User: The target is an Asp/Glu racemase from Cohaesibacter: MSFSFLHSANSNIALFSKALEGAGVEPQQHVVRNDLLLEVTAKGQIDAPLSEAISAAITTTAKDVDLVLLTCSSLSPVADTLKADGVPVERTDGLLARAVLGDALAKGEGSKLVILVAAPTTTGLTRSLFERCRAEMGADRVPLEVELLPNVWDIFLSGDVEGYKSALTKALDRFLATSDASHIALGQASMGPALDGCSDPKAAAVWTVAGATRDFLTASDQAL

The starting binder is a nanobody: QVQLVESGGGLVRPGGSLRLSCAASGSTSHIRLMGWYRQAPGKQRELVARIASPEFIRYADSVKGRFTISRDNAKNAVYLQMNSLKPEDTAVYYCNALEFGLAPIHYWGQGTQVTVSS

Where do they meet?

Advisor: The nanobody covers a site with both charged and nonpolar patches. Numbering sequentially along each chain, binder Arg32 forms a salt bridge with target Glu90, while binder Arg50 and Arg58 pair with target Asp66. Binder CDR2 rests against target Val87 and Pro88, and CDR3 reaches target Met1, Arg98 and Phe216. All structures here, and all verdicts on whether a substitution changes binding, are computed rather than measured.

User: What does Leu33Ala/Ala52Leu/Phe56Asn do to the binder?

Advisor: Binder Leu33 starts against target Asp66, binder Ala52 against target Pro88, and binder Phe56 against target Thr59, Ala62, Val87 and Pro88. The variant is predicted to be strongly deleterious, so the starting design stays. No reliable pose emerges. Removing nonpolar surface while crowding position 52 may spoil the fit, but the three effects cannot be separated.

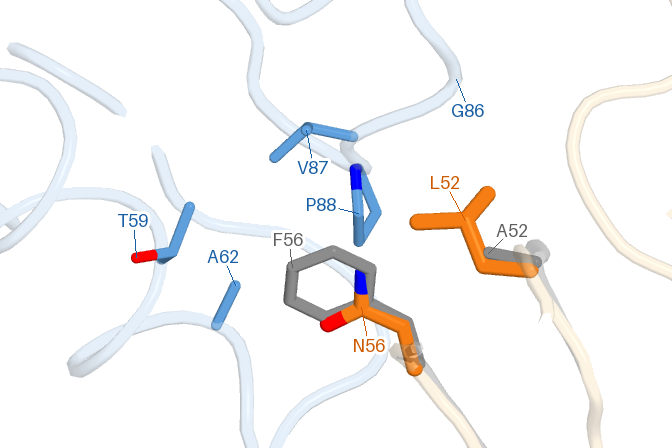
Phe56Asn and Ala52Leu overlaid on the earlier pose near target Val87 and Pro88, with old side chains gray, new ones orange and target residues blue. Throughout, dashed lines are the polar contacts of just the one model drawn; the description keeps to bonds found in a majority of the models.

User: What about His30Asn/Gly101Phe/Ile105Tyr?

Advisor: Binder His30 and Ile105 have no consistent contacts, and binder Gly101 only grazes target Arg98 and Phe216. Predicted affinity increases greatly, making this the running best. Binder Phe101 lies against target Arg98 and Met137, with a backbone hydrogen bond to that arginine. Binder Tyr105 meets target Ala223, while binder Asn30 stays unengaged. The phenyl ring plausibly fills space that glycine leaves empty, though this variant alone cannot assign credit.

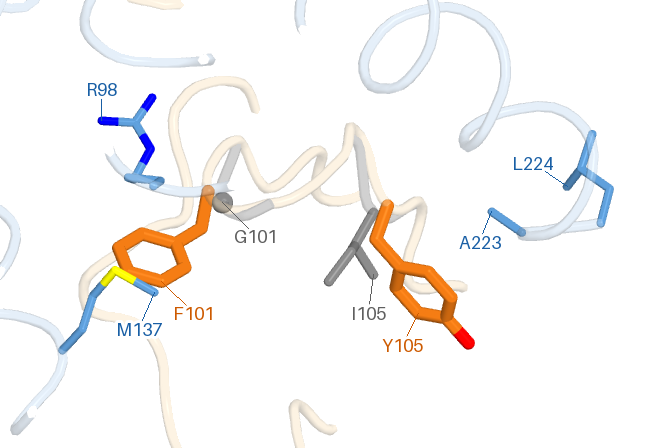
Gly101Phe and Ile105Tyr with target Arg98, Met137 and Ala223.

User: And Leu33Thr/Leu102Tyr?

Advisor: Binder Leu33 touches target Asp66, and binder Leu102 touches target Arg98. This variant ranks far worse than the running best and is dropped. Binder Tyr102 keeps target Arg98 and adds target Met137, but binder Thr33 has no lasting contact, and binder Phe56 leaves target Lys63. Lost packing at position 33 is a plausible cause.

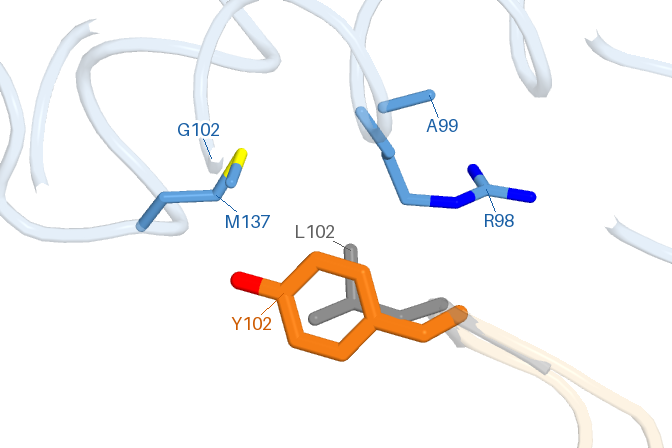
Leu102Tyr beside target Arg98 and Met137.

User: How does Pro104Ile fare?

Advisor: Binder Pro104 sits against target Met1 and Phe216. The substitution is predicted to be beneficial and joins the running best. Isoleucine keeps both contacts, reaches target Leu217 and forms a hydrogen bond between its backbone and that of target Phe216. Binder Ala103 also settles against target Ala219. Replacing proline frees a backbone NH and relaxes a constraint on the loop, which may help the branched side chain fit this nonpolar patch.

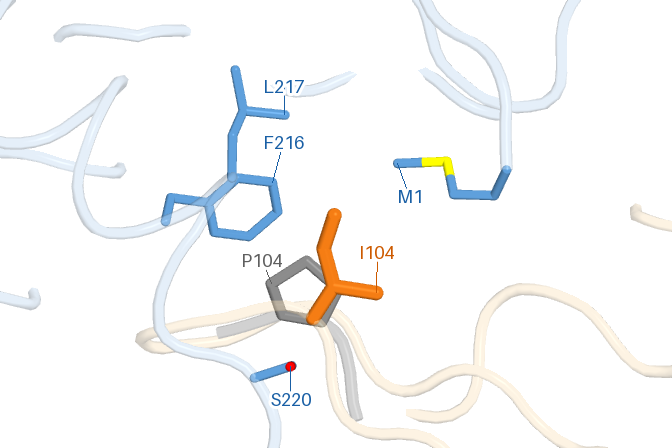
Pro104Ile with target Met1, Phe216 and Leu217.

User: What happens with Leu98Gly?

Advisor: Binder Leu98 only brushes target Met1. The predicted effect is strongly negative, and leucine stays. The variant cannot be placed on the target with confidence. So marginal a contact hardly explains this; glycine may instead loosen the base of CDR3.

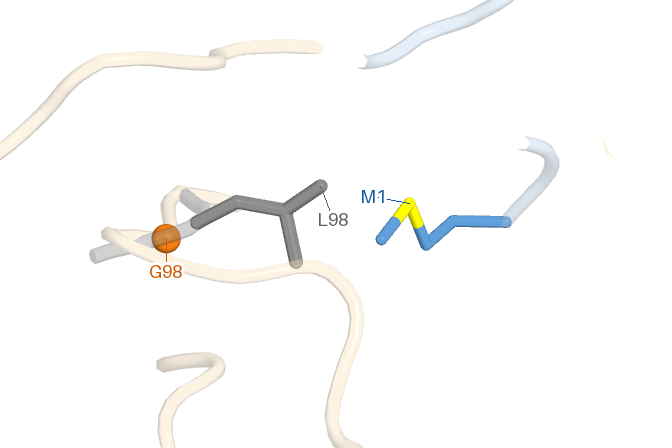
Leu98Gly overlaid on the earlier pose near target Met1.

User: What about Leu33Tyr?

Advisor: Binder Leu33 rests on target Asp66. The change is predicted to be neutral and is not kept. Tyrosine retains that contact, hydrogen bonds to the aspartate's backbone and reaches target Pro88. However, binder Ala52 loses target Pro88 and binder Ile104 loses target Leu217, so gains and losses may cancel.

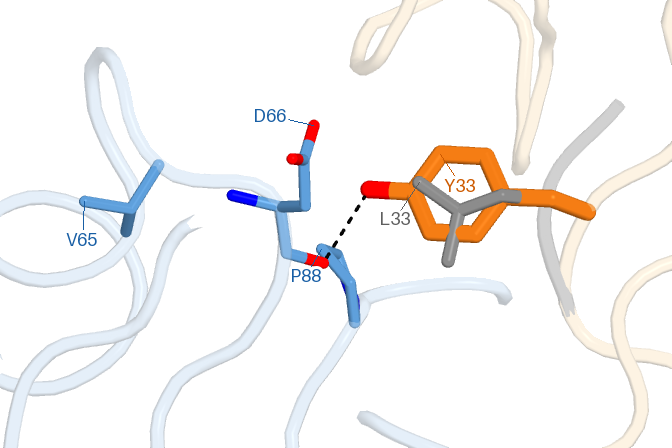
Leu33Tyr beside target Asp66 and Pro88.

User: And Ile104Leu?

Advisor: Binder Ile104 contacts target Met1, Phe216 and Leu217. Predicted affinity decreases, so isoleucine remains. Leucine keeps the backbone bond to target Phe216 and adds hydrogen bonding to target Ser220, but misses target Leu217, while binder Ala103 leaves target Ala219. Side-chain shape seems to matter more here than extra hydrogen bonds.

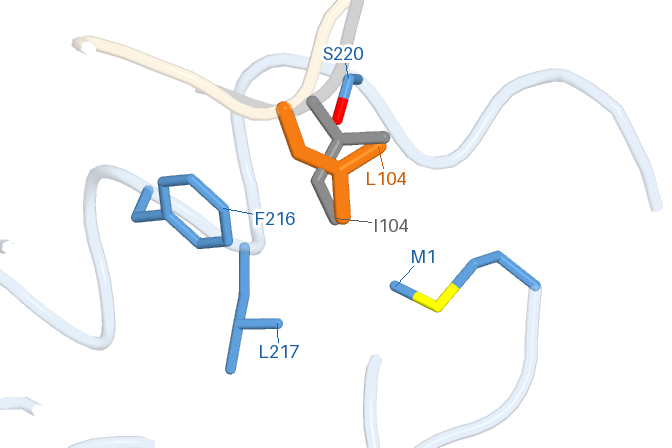
Ile104Leu with target Phe216, Leu217 and Ser220.

User: How does Leu98Tyr/Leu102Ile compare?

Advisor: Binder Leu98 skims target Met1, and binder Leu102 leans on target Arg98. The variant ranks about level with the running best, which stands. Binder Tyr98 meets target Met1 more fully, and binder Ile102 adds target Ala99. Both positions appear to tolerate other bulky residues, without profiting from these added contacts.

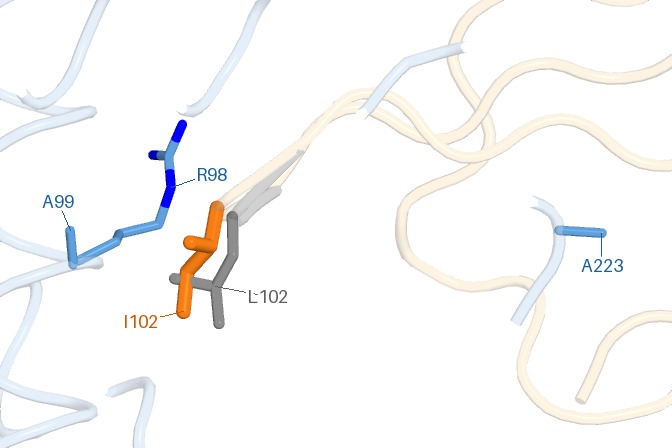
Leu102Ile near target Arg98 and Ala99.

User: What does Phe56Tyr/Tyr105Ile do?

Advisor: Binder Phe56 covers target Thr59, Ala62, Val87 and Pro88, while binder Tyr105 now just grazes target Gln222. Predicted affinity is essentially unchanged, and neither substitution is adopted. Binder Tyr56 loses target Thr59, binder Ile105 touches target Ala223, and binder Ser53 hydrogen bonds to the backbone of target Gly86. The retained ring probably preserves most of the packing.

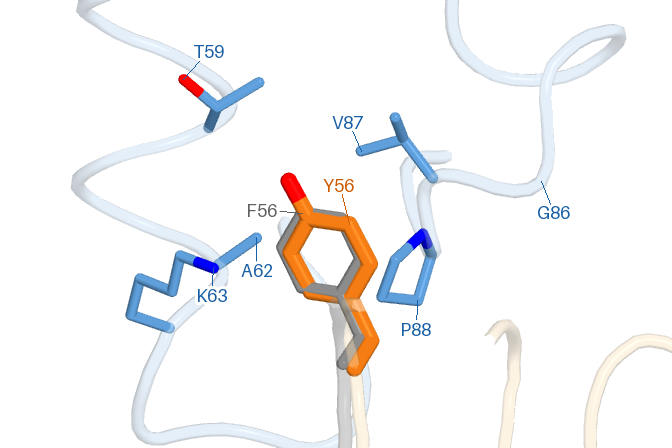
Phe56Tyr with target Thr59, Ala62, Val87 and Pro88.

User: And Phe56Trp?

Advisor: Binder Phe56 occupies that same patch, from target Thr59 across to target Pro88. The predicted effect is negative, so phenylalanine stays. Tryptophan touches the same residues, but binder Leu33 loses target Asp66. The larger ring may shift the neighbouring loop.

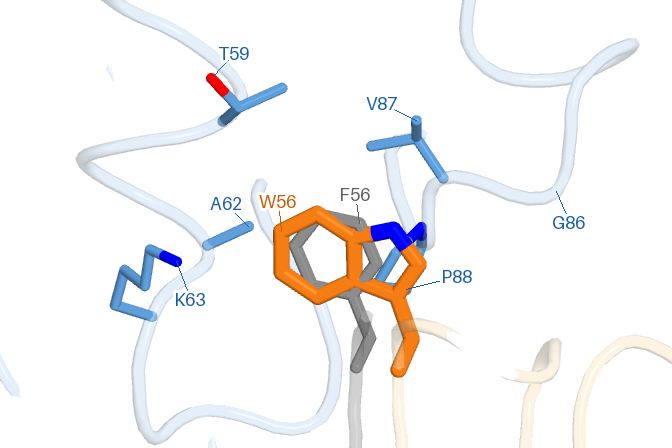
Phe56Trp with target Thr59, Ala62, Val87 and Pro88.

User: What about Leu102Trp/Tyr105Leu?

Advisor: Binder Leu102 contacts target Arg98, and binder Tyr105 scarcely reaches target Gln222. The pair is predicted to be neutral and is set aside. Binder Trp102 adds target Ala99 and Met137, binder Leu105 only brushes target Asp221, and binder Ala103 loses target Ala219. Broader coverage at one position may be offset next door.

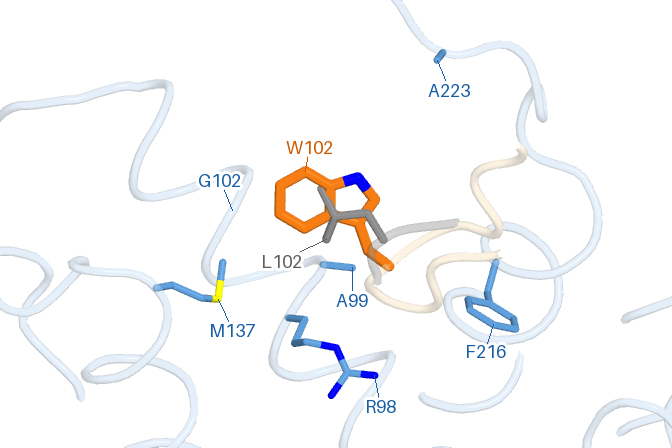
Leu102Trp near target Arg98, Ala99 and Met137.

User: How does Leu102Tyr/Tyr105Ile fare?

Advisor: Again, binder Leu102 lies on target Arg98, with binder Tyr105 at the edge of target Gln222. This variant ranks better and becomes the running best. Binder Tyr102 spans target Arg98, Gly102 and Met137, while binder Ile105 has no stable contact. Tyrosine's flat ring is the likelier contributor, although neither substitution is tested alone. Its presence here also suggests that threonine is the liability in Leu33Thr/Leu102Tyr.

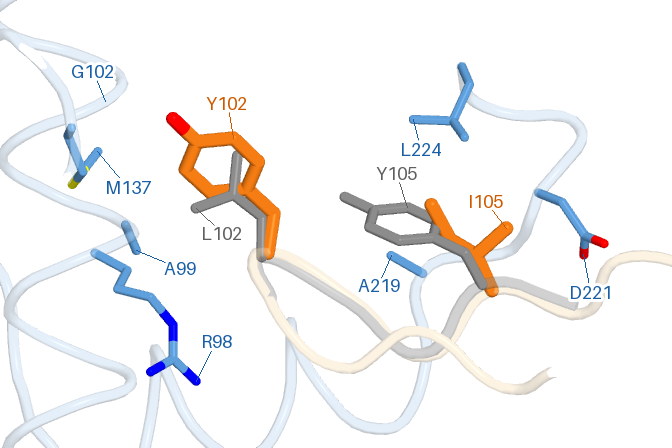
Leu102Tyr and Tyr105Ile with target Arg98, Gly102, Met137 and Asp221.

User: What happens with Phe101Met/His106Phe?

Advisor: Binder Phe101 presses against target Arg98 and Met137, and binder His106 lightly touches target Asp221. Predicted affinity decreases sharply, and the pair is discarded. Binder Met101 keeps the backbone hydrogen bond to target Arg98 but loses the packing, while binder Phe106 only skims target Met1 and Ala223. Losing the ring at 101 probably hurts, though position 106 may contribute.

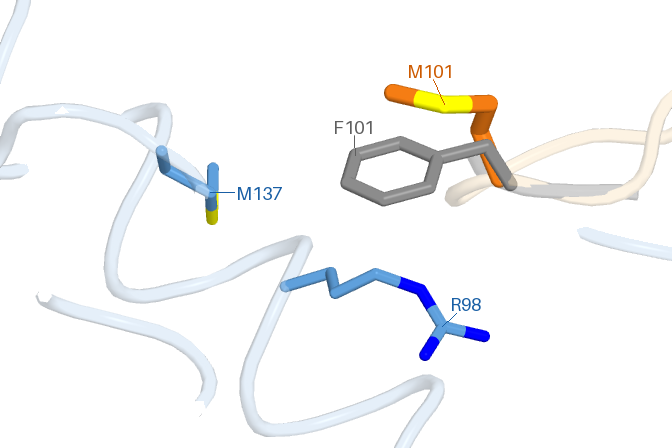
Phe101Met beside target Arg98 and Met137.

User: And Arg32Lys/Leu33Glu?

Advisor: Binder Arg32 pairs with target Glu90, hydrogen bonds to the backbones of target Val87 and Val89, and lies against target Lys83 despite their like charges. Binder Leu33 touches target Asp66. The variant is predicted to be highly deleterious, leaving the running best in place. Binder Lys32 holds no steady contact, and binder Glu33 puts negative charge near target Asp66. Lysine probably cannot reproduce arginine's hydrogen-bond network, and the acids likely repel; either could dominate.

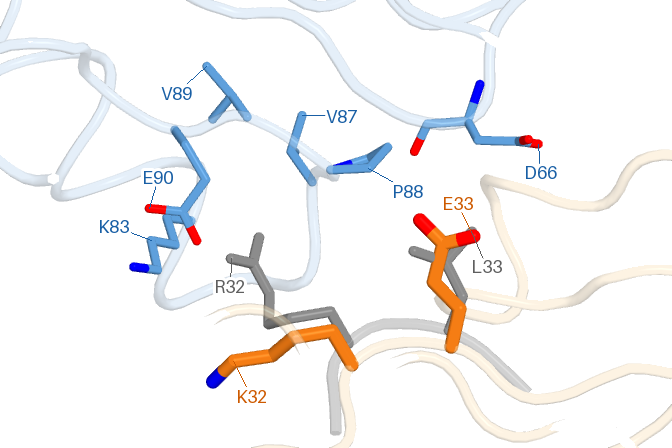
Arg32Lys and Leu33Glu with target Asp66, Val87, Val89 and Glu90.

User: What does Phe101Met do alone?

Advisor: Binder Phe101 rests on target Arg98 and Met137. The variant ranks worse, so phenylalanine is retained. Methionine keeps the backbone bond and touches target Met137, but no longer packs against target Arg98. Binder Tyr102 also trades target Gly102 and Met137 for target Ala99. The rigid ring may both cover the arginine and position its neighbour. The larger drop with His106Phe included suggests that substitution carries its own cost.

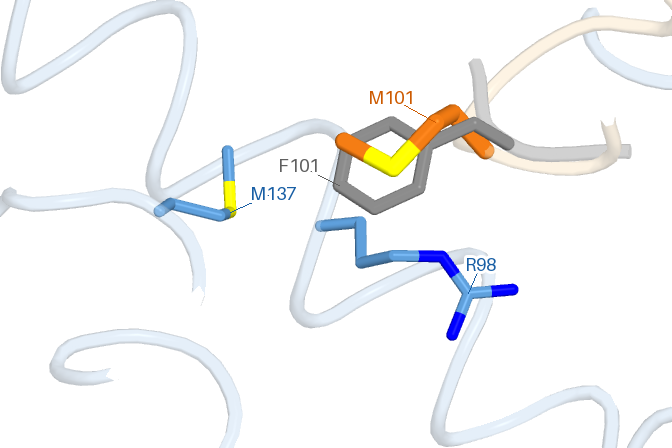
Phe101Met with target Arg98 and Met137.

User: Which design is best overall?

Advisor: It carries His30Asn/Gly101Phe/Leu102Tyr/Pro104Ile, with position 105 back at its original isoleucine, and its predicted affinity is far above that of the start. Its interface is modelled with confidence, and its sequence is: QVQLVESGGGLVRPGGSLRLSCAASGSTSNIRLMGWYRQAPGKQRELVARIASPEFIRYADSVKGRFTISRDNAKNAVYLQMNSLKPEDTAVYYCNALEFFYAIIHYWGQGTQVTVSS

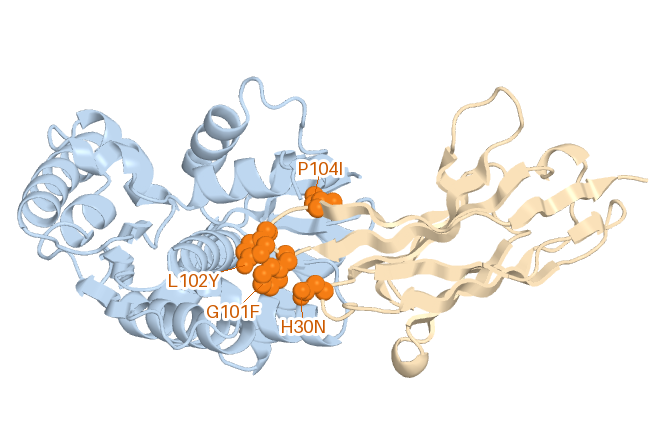
The whole final complex, with the target pale blue, the binder pale orange and side chains that differ from the start as orange spheres.

User: What does this target want from a binder?

Advisor: The predictions favor arginines facing the acidic residues: binder Arg32 at target Glu90, with binder Arg50 and Arg58, neither varied here, at target Asp66. Binder position 33 suits leucine or tyrosine, large enough to reach that aspartate. Position 56 suits a single aromatic ring over target Val87 and Pro88.

In CDR3, they favor binder Phe101 and Tyr102 against target Arg98 and Met137, and binder Ile104 against target Met1, Phe216 and Leu217. Binder position 98 appears to need bulk, perhaps to support the loop, while position 105 seems permissive.

They disfavor glycine at binder position 98, methionine at 101, leucine at 104 and tryptophan at 56. Less certainly, since the evidence comes from combined substitutions, they disfavor small or acidic residues at 33, lysine at 32 and phenylalanine at 106. An added contact often brings no predicted gain when it displaces packing elsewhere.